# Mutating a nanobody against a Vagococcus DUF3224 protein

The surface this nanobody covered on its target, a DUF3224 domain-containing protein from Vagococcus, was mostly beta strand, with exposed aromatic side chains bordered by polar and acidic loops. All structures and binding effects here were computed rather than measured, and could be mistaken.

Target: MGKSLFKVNDWQEEFTIEEKIAHARAVYDIEGELTGKINVDYTILYLNYNKENSHQSSSVFEGFMIFDGEMNGRKGRFILRDKGSFIDNQYEAKVEVITGTGTGDFIGISGKGTYEPAEEGMLLNLMIN

Starting nanobody: QVQLQESGGGLVQPGGSLRLSCAASGRVLSINRMSWFRQAPGKEREFVATAGWSGSTTFYADSVQGRFTVSRDNAKNTVYLQMNSLKPEDTAVYYCAIEIILSPSYYREYWGQGTQVTVSS

Predicted starting complex, target first:
């Protein structure tokens, strides 16, 4: 079970329903067991939206992370379903490899994992099958 | 490492104007909100204004609505606060704060050192 750290390289976000639903397009750089780039589109639902303090907001989100890079010498792409929430000051996020999306050395790849806040980004723990 | 530098504070008479600036430097990729807070002597720090991703996503405390204007220049990672019609009760240390995006809805918050604004006749 290996760890990877991902950090925002680019983030574009806008409300599609003001203060309720946002769409974000993001690029992460990832290092560690996985090394490369992740492109992701998110839909974010704000269960409440605090205009004065983002840490008092709560939300759920879903997205599809397109990983392009390398893992232990294997190279290619695969897609993770990314789902999470920030509720009561607790951040939870789960990912799952979407079966059939692997290319190159990732053909047939499957797995699931979680990620959590770290000092400089998000720490991903992904278990590949 | 992220650093914030406020400037533009000073002494002004009631009814006067000041413009505050706050520039962010260092690892400042993907800044969400850029905000102004203030703290008067003996009082809790309070929200003043925020600028979101674009200039049209601004929000103000009731006490400054119509008198203060927040704006940002994303190319310079700088937020501004134009303060007009200043009153003695606006006297405070003004702080800049920014949110660095880590993931959906999760941010790392950074604060400046503050700049003094004094409104006195």
């Amino acid at each position: 079970m290996g760890k990877s750290l991902f950090k925002v390289n680019d983030w574009q976000e806008e409300f599609t329903i003001e203060e309720k639903i946002a769409h974000a397009r993001a690029v992460y750089d990832i290092e560690g067991e996985l090394t490369g780039k992740i492109n992701v589109d998110y839909t974010i639902l704000y269960l409440n939206y605090n205009k004065e303090n983002s840490h008092q907001s709560s939300s759920v989100f879903e997205g599809f992370m397109i990983f392009d890079g390398e893992m232990n010498g294997r190279k290619g792409r695969f897609i993770l379903r990314d789902k999470g929430s920030f509720i009561d000051n607790q951040y939870e996020a789960k990912v799952e490899v979407i079966t059939g999306t692997g290319t190159g050395d990732f053909i047939g790849i499957s797995g699931k994992g979680t990620y959590e806040p770290a000092e400089e980004g998000m720490l991903l723990n992904l278990m590949i099958n | 490492q992220v650093q914030l530098q406020e400037s533009g504070g000073g002494l002004v008479q009631p009814g006067g104007s000041l413009r505050l600036s706050c520039a962010a430097s260092g690892r400042v990729l993907s800044i969400n909100r850029m905000s102004w807070f203030r703290q008067a002597p003996g009082k809790e720090r309070e929200f003043v204004a925020t600028a979101g991703w674009s200039g049209s996503t601004t929000f103000y405390a009731d006490s400054v609505q119509g008198r203060f204007t927040v704006s940002r220049d994303n190319a310079k990672n700088t937020v501004y606060l134009q303060m007009n019609s200043l009153k003695p009760e606006d006297t405070a240390v003004y702080y800049c704060a920014i949110e660095i995006i880590l993931s959906p809805s999760y941010y790392r918050e950074y604060w400046g050192q503050g700049t003094q604004v004094t409104v006195s006749s």

Residues are numbered sequentially along each chain, without an antibody numbering scheme.

1. The I101L/Y106L mutant's predicted grip on the target was looser than the starting design's. Both positions lay in the binder's CDR3 loop. L101 still rested on target W11, while L106 kept the tyrosine's contacts with target F86, Y91 and P117 and added M122. The contacts did not explain the decline, and either mutation could have caused it.

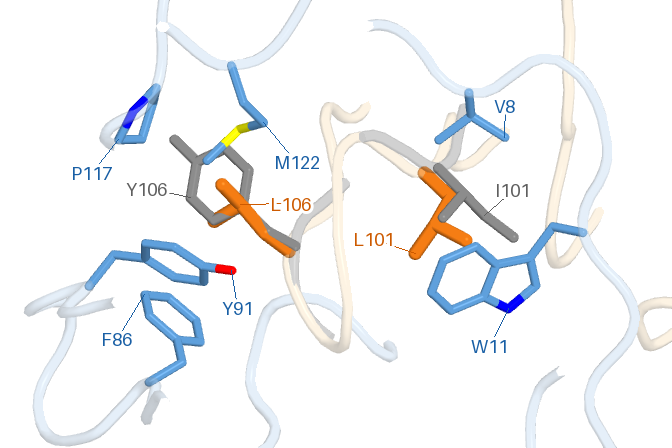
Y106L and I101L near target W11, F86, Y91 and P117, with old side chains gray, new ones orange and target residues blue. These views use one predicted model apiece and draw its polar contacts as dashes; only those that persist from model to model count as bonds in the text.

2. So, Y106D versus the starting design: the mutant was predicted to bind far more weakly. Aspartate gave up the packing against target F86, Y91 and P117 and only grazed E119, and the binder shifted its pose. A short, negative side chain was probably a poor match for a greasy patch beside a glutamate.

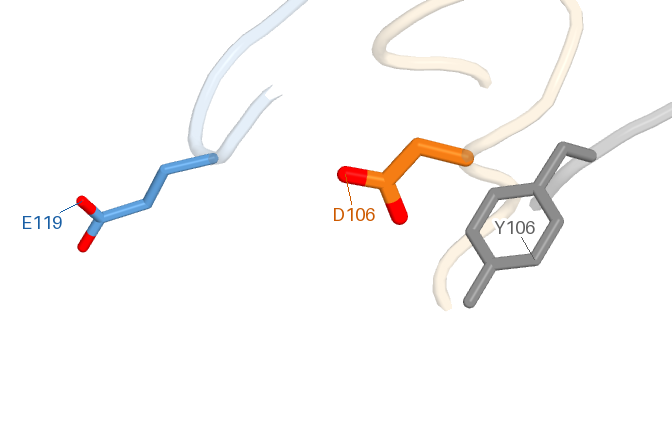
Y106D near target E119, with the old binder laid onto the new pose.

3. The modelled effect of R27W with F59T on binding was detrimental. In CDR1, tryptophan removed a like-charge pairing with target K7 and packed against it, but sacrificed a salt bridge to target E120. In CDR2, threonine lost the phenylalanine's contacts with target K51 and E52. Either loss might have mattered, and the starting design stayed ahead.

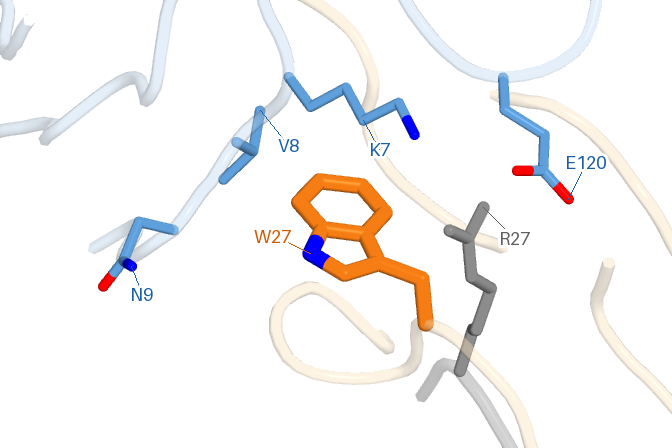
R27W near target K7 and E120.

4. With I101V and Y106H included, the binder was expected to outbind the starting design. The smaller valine still touched target W11, and histidine kept a ring against target Y91 and P117, though not F86. Meanwhile, binder N32 settled against target W11 and E13, hydrogen-bonding to the latter. Smaller side chains may have let the loops seat better. Both mutations were carried forward in the new best design so far.

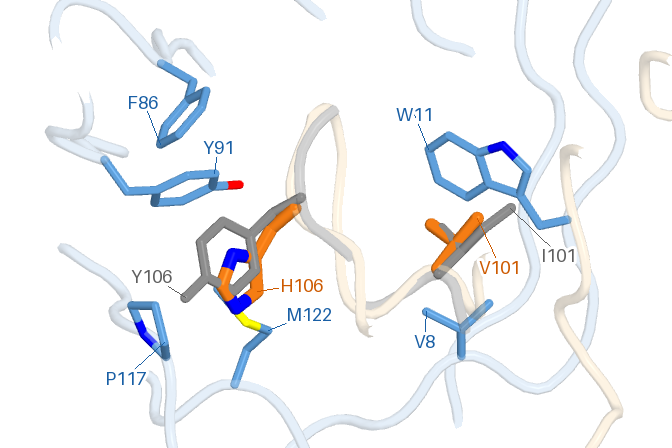
Y106H and I101V near target W11, F86, Y91 and P117.

5. Predicted binding by the L102A/P104N mutant trailed far behind the best design so far. CDR3 position 102 touched the target only lightly with either residue, and N104 retained proline's contacts with target W11, Y42 and F61. Those contacts explained little, although proline may have braced the loop and suited these aromatics better than a polar amide. Binder Y107 also lost a hydrogen bond to target Y46.

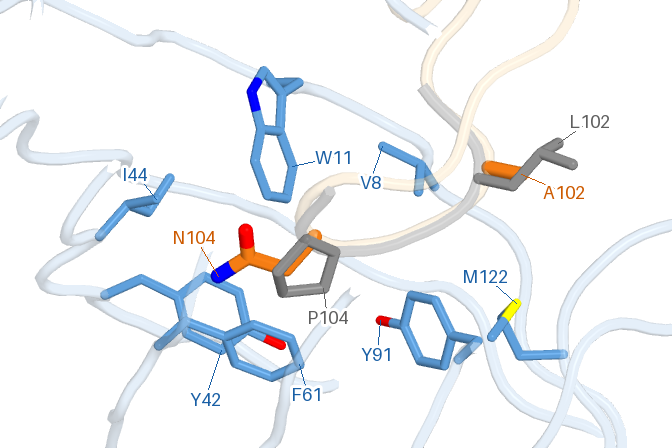
P104N and L102A near target V8, W11, Y42 and F61.

6. Binder mutations S54Y and Y107T likely made a far looser binder than the best design so far. In CDR2, tyrosine abandoned the serine's hydrogen bond to target E14 and leaned on Q12. In CDR3, threonine lost the hydrogen bond to target Y46 and the packing on target S54, merely brushing H55. Binder N32 lost its hold too, so blame was hard to assign.

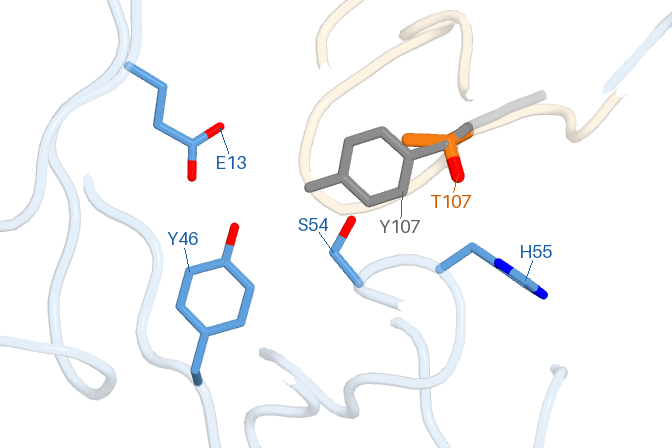
Y107T near target Y46, S54 and H55.

7. The L29F mutant's computed grip was looser than that of the best design so far. This CDR1 position lay against target N9 before and after. However, binder N32 stopped packing on target W11 and E13, and binder S54 lost its hydrogen bond to target E14. The rigid ring may have nudged neighboring loops out of place.

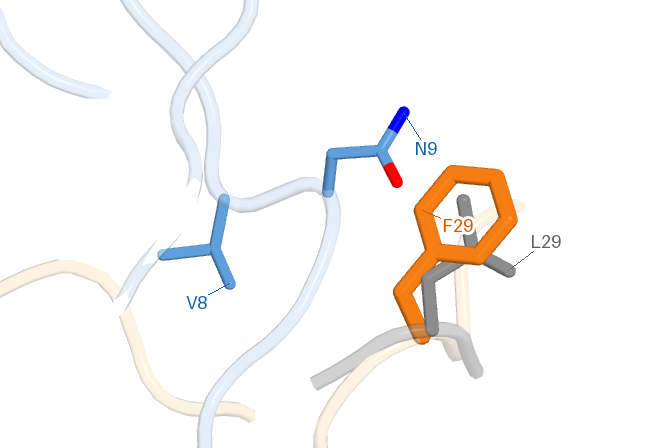
L29F near target V8 and N9.

8. Next, E109T versus the best design so far: the mutant bound more weakly in the prediction. The CDR3 glutamate had rested against target H55, in a short helix, whereas threonine made no lasting contact. It was probably too short to bridge the gap.

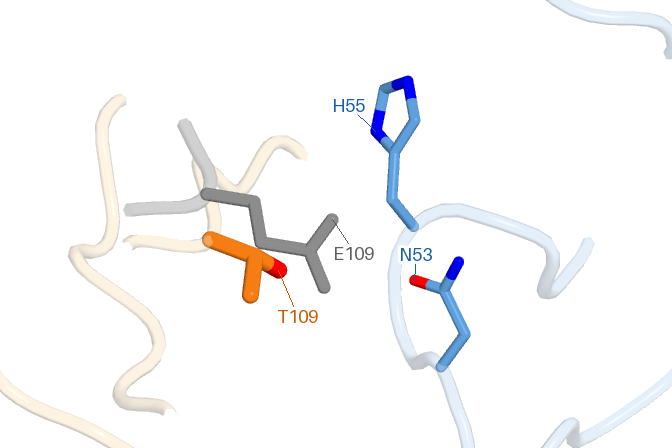
E109T near target N53 and H55.

9. The predicted effect of W53L with H106I was unfavorable. The CDR2 tryptophan had hydrogen-bonded to the backbone of target W11 and packed on Q12 and E14. Leucine, with no side-chain donor, touched only E13. Isoleucine at binder position 106 kept target Y91 but traded P117 for F86, and binder N32 lost its contacts. Both mutations removed a ring, and their costs could not be separated.

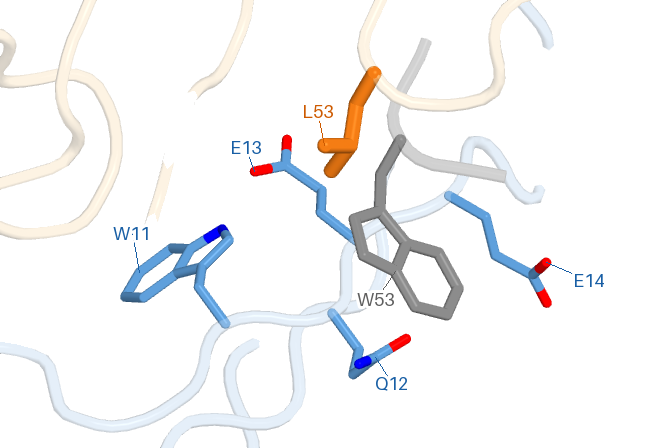
W53L near target W11, Q12, E13 and E14.

10. Carrying T58L and Y107R, the binder was expected to outperform the best design so far. CDR2 position 58 had no persistent target contact either way. Arginine at 107 gave up packing on target S54 but preserved the hydrogen bond to Y46 and added a salt bridge to E13. Binder S56 also gained a hydrogen bond to target E14. The charge pairing was a plausible explanation, though never tested alone. Both mutations were kept.

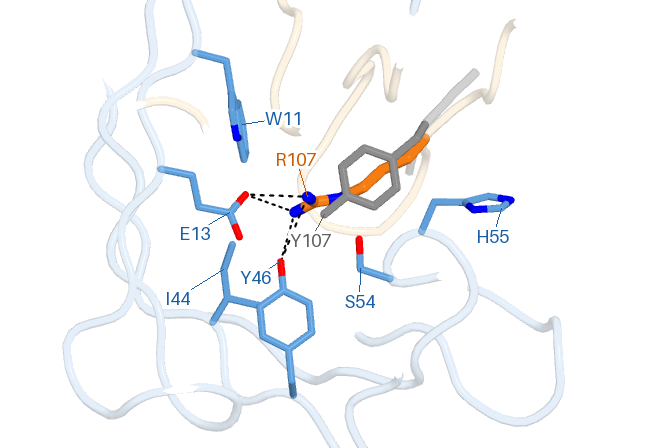
Y107R near target E13, Y46 and S54.

11. Modelled binding by the L102V mutant resembled that of the best design so far. Valine kept the leucine's contact with target M122 and added G121, while binder H106 lost touch with M122. This CDR3 site seemed to accept either branched hydrophobic residue, and leucine stayed.

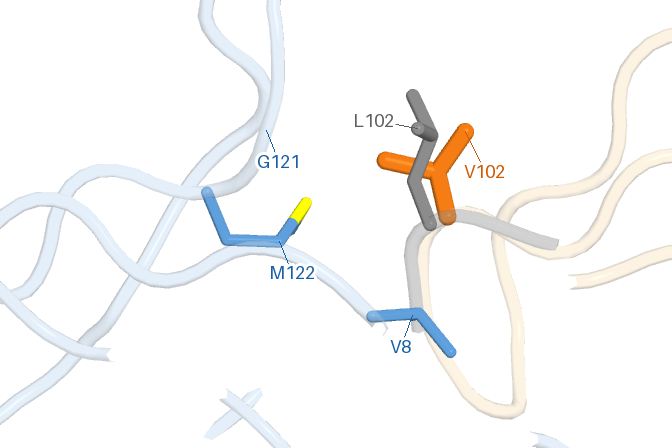
L102V near target G121 and M122.

12. I31S with E99T likely left the binder far looser than the best design so far. In CDR1, serine packed on target W11, which isoleucine had only skimmed, but binder L29, S30 and N32 lost contacts with target N9, V8 and W11, respectively. In CDR3, threonine touched target H55 without the glutamate's hydrogen bond to its backbone. A displaced CDR1, the missing bond or both could have been responsible.

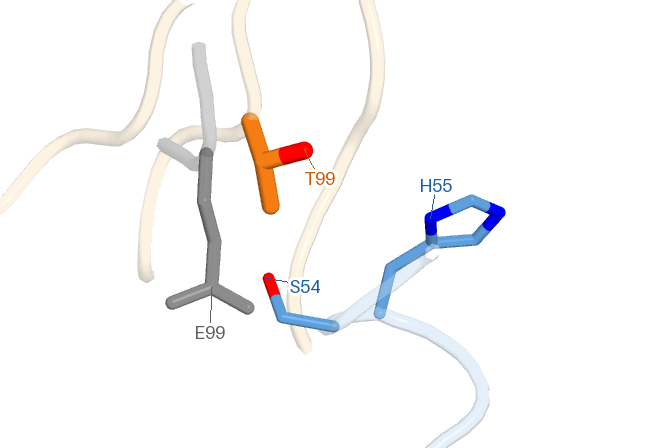
E99T near target S54 and H55.

13. The E109R mutant's predicted grip was tighter than that of the best design so far. Arginine kept the packing on target H55 and added hydrogen bonds to target N53 and the backbone of E52. Together with the threonine result, this suggested that the position rewarded reach, especially with hydrogen-bond donors at the tip. The mutation was carried forward.

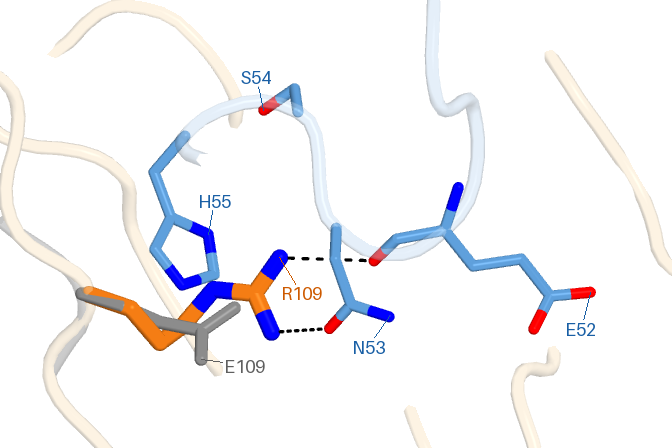
E109R near target E52, N53 and H55.

14. Then, L29R versus the best design so far: the two were predicted to bind about equally. Arginine still packed on target N9 and added hydrogen bonds to its side chain and backbone. These may only have replaced bonds to water, and the flexible chain apparently fitted where phenylalanine had been awkward. Leucine was retained.

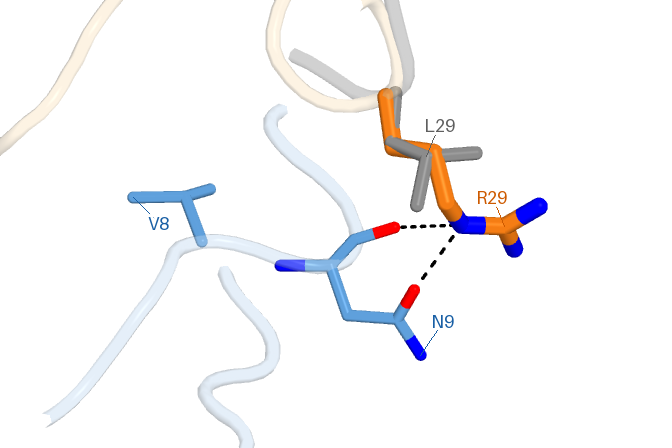
L29R near target V8 and N9.

15. The computed effect of the binder mutation S54N was neutral. Like serine, asparagine hydrogen-bonded to target E14 and it also packed there, but the position's backbone hydrogen bond disappeared. So did bonds from binder S56 to target E14 and binder R109 to target N53. Either small polar residue seemed adequate, and serine remained.

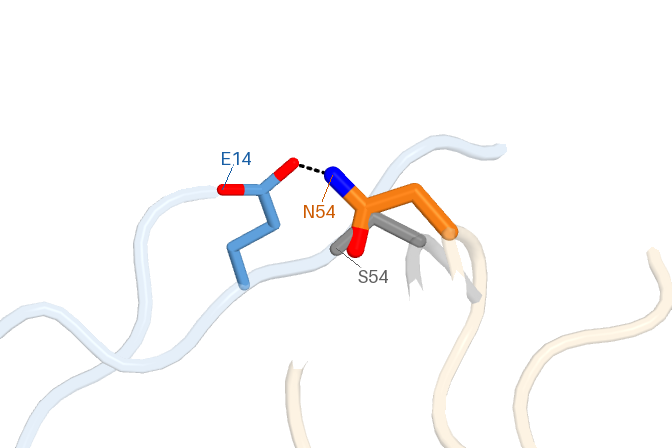
Binder S54N near target E14.

The best design overall came from mutant 13 and carried T58L, I101V, Y106H, Y107R and E109R. It was predicted to bind far better than the start, with a confidently modelled interface.

Final nanobody: QVQLQESGGGLVQPGGSLRLSCAASGRVLSINRMSWFRQAPGKEREFVATAGWSGSTLFYADSVQGRFTVSRDNAKNTVYLQMNSLKPEDTAVYYCAIEIVLSPSHRRRYWGQGTQVTVSS

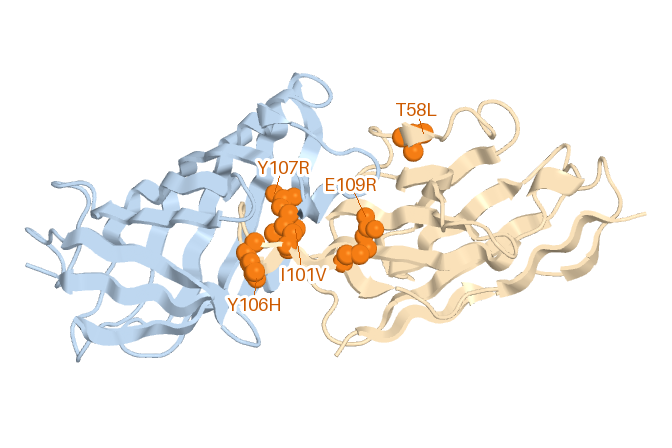
The final complex, with the target pale blue, the binder pale orange and side chains that differ from the start as orange spheres.

Against this target, the predictions favored a CDR3 that covered the hydrophobic center with compact side chains: valine at 101 on target W11, proline at 104 against target W11, Y42 and F61, and histidine at 106 by target P117 and M122. Leucine or valine served at 102. At the polar rim, they favored long, positive side chains, with binder R107 reaching target E13 and Y46, and binder R109 reaching target E52, N53 and H55.

Supporting contacts in the favored design came from binder N32 at target E13, a small hydrogen-bonding residue at binder position 54 facing target E14, and binder E99 at the backbone of target H55. Binder R27, W53 and F59 also looked worth keeping, although, like many positions here, they were only changed in pairs.

The clearest things to avoid, each tested alone, were aspartate at binder position 106, a short threonine at 109 and phenylalanine at 29. Extra contacts by themselves did not guarantee better predicted binding.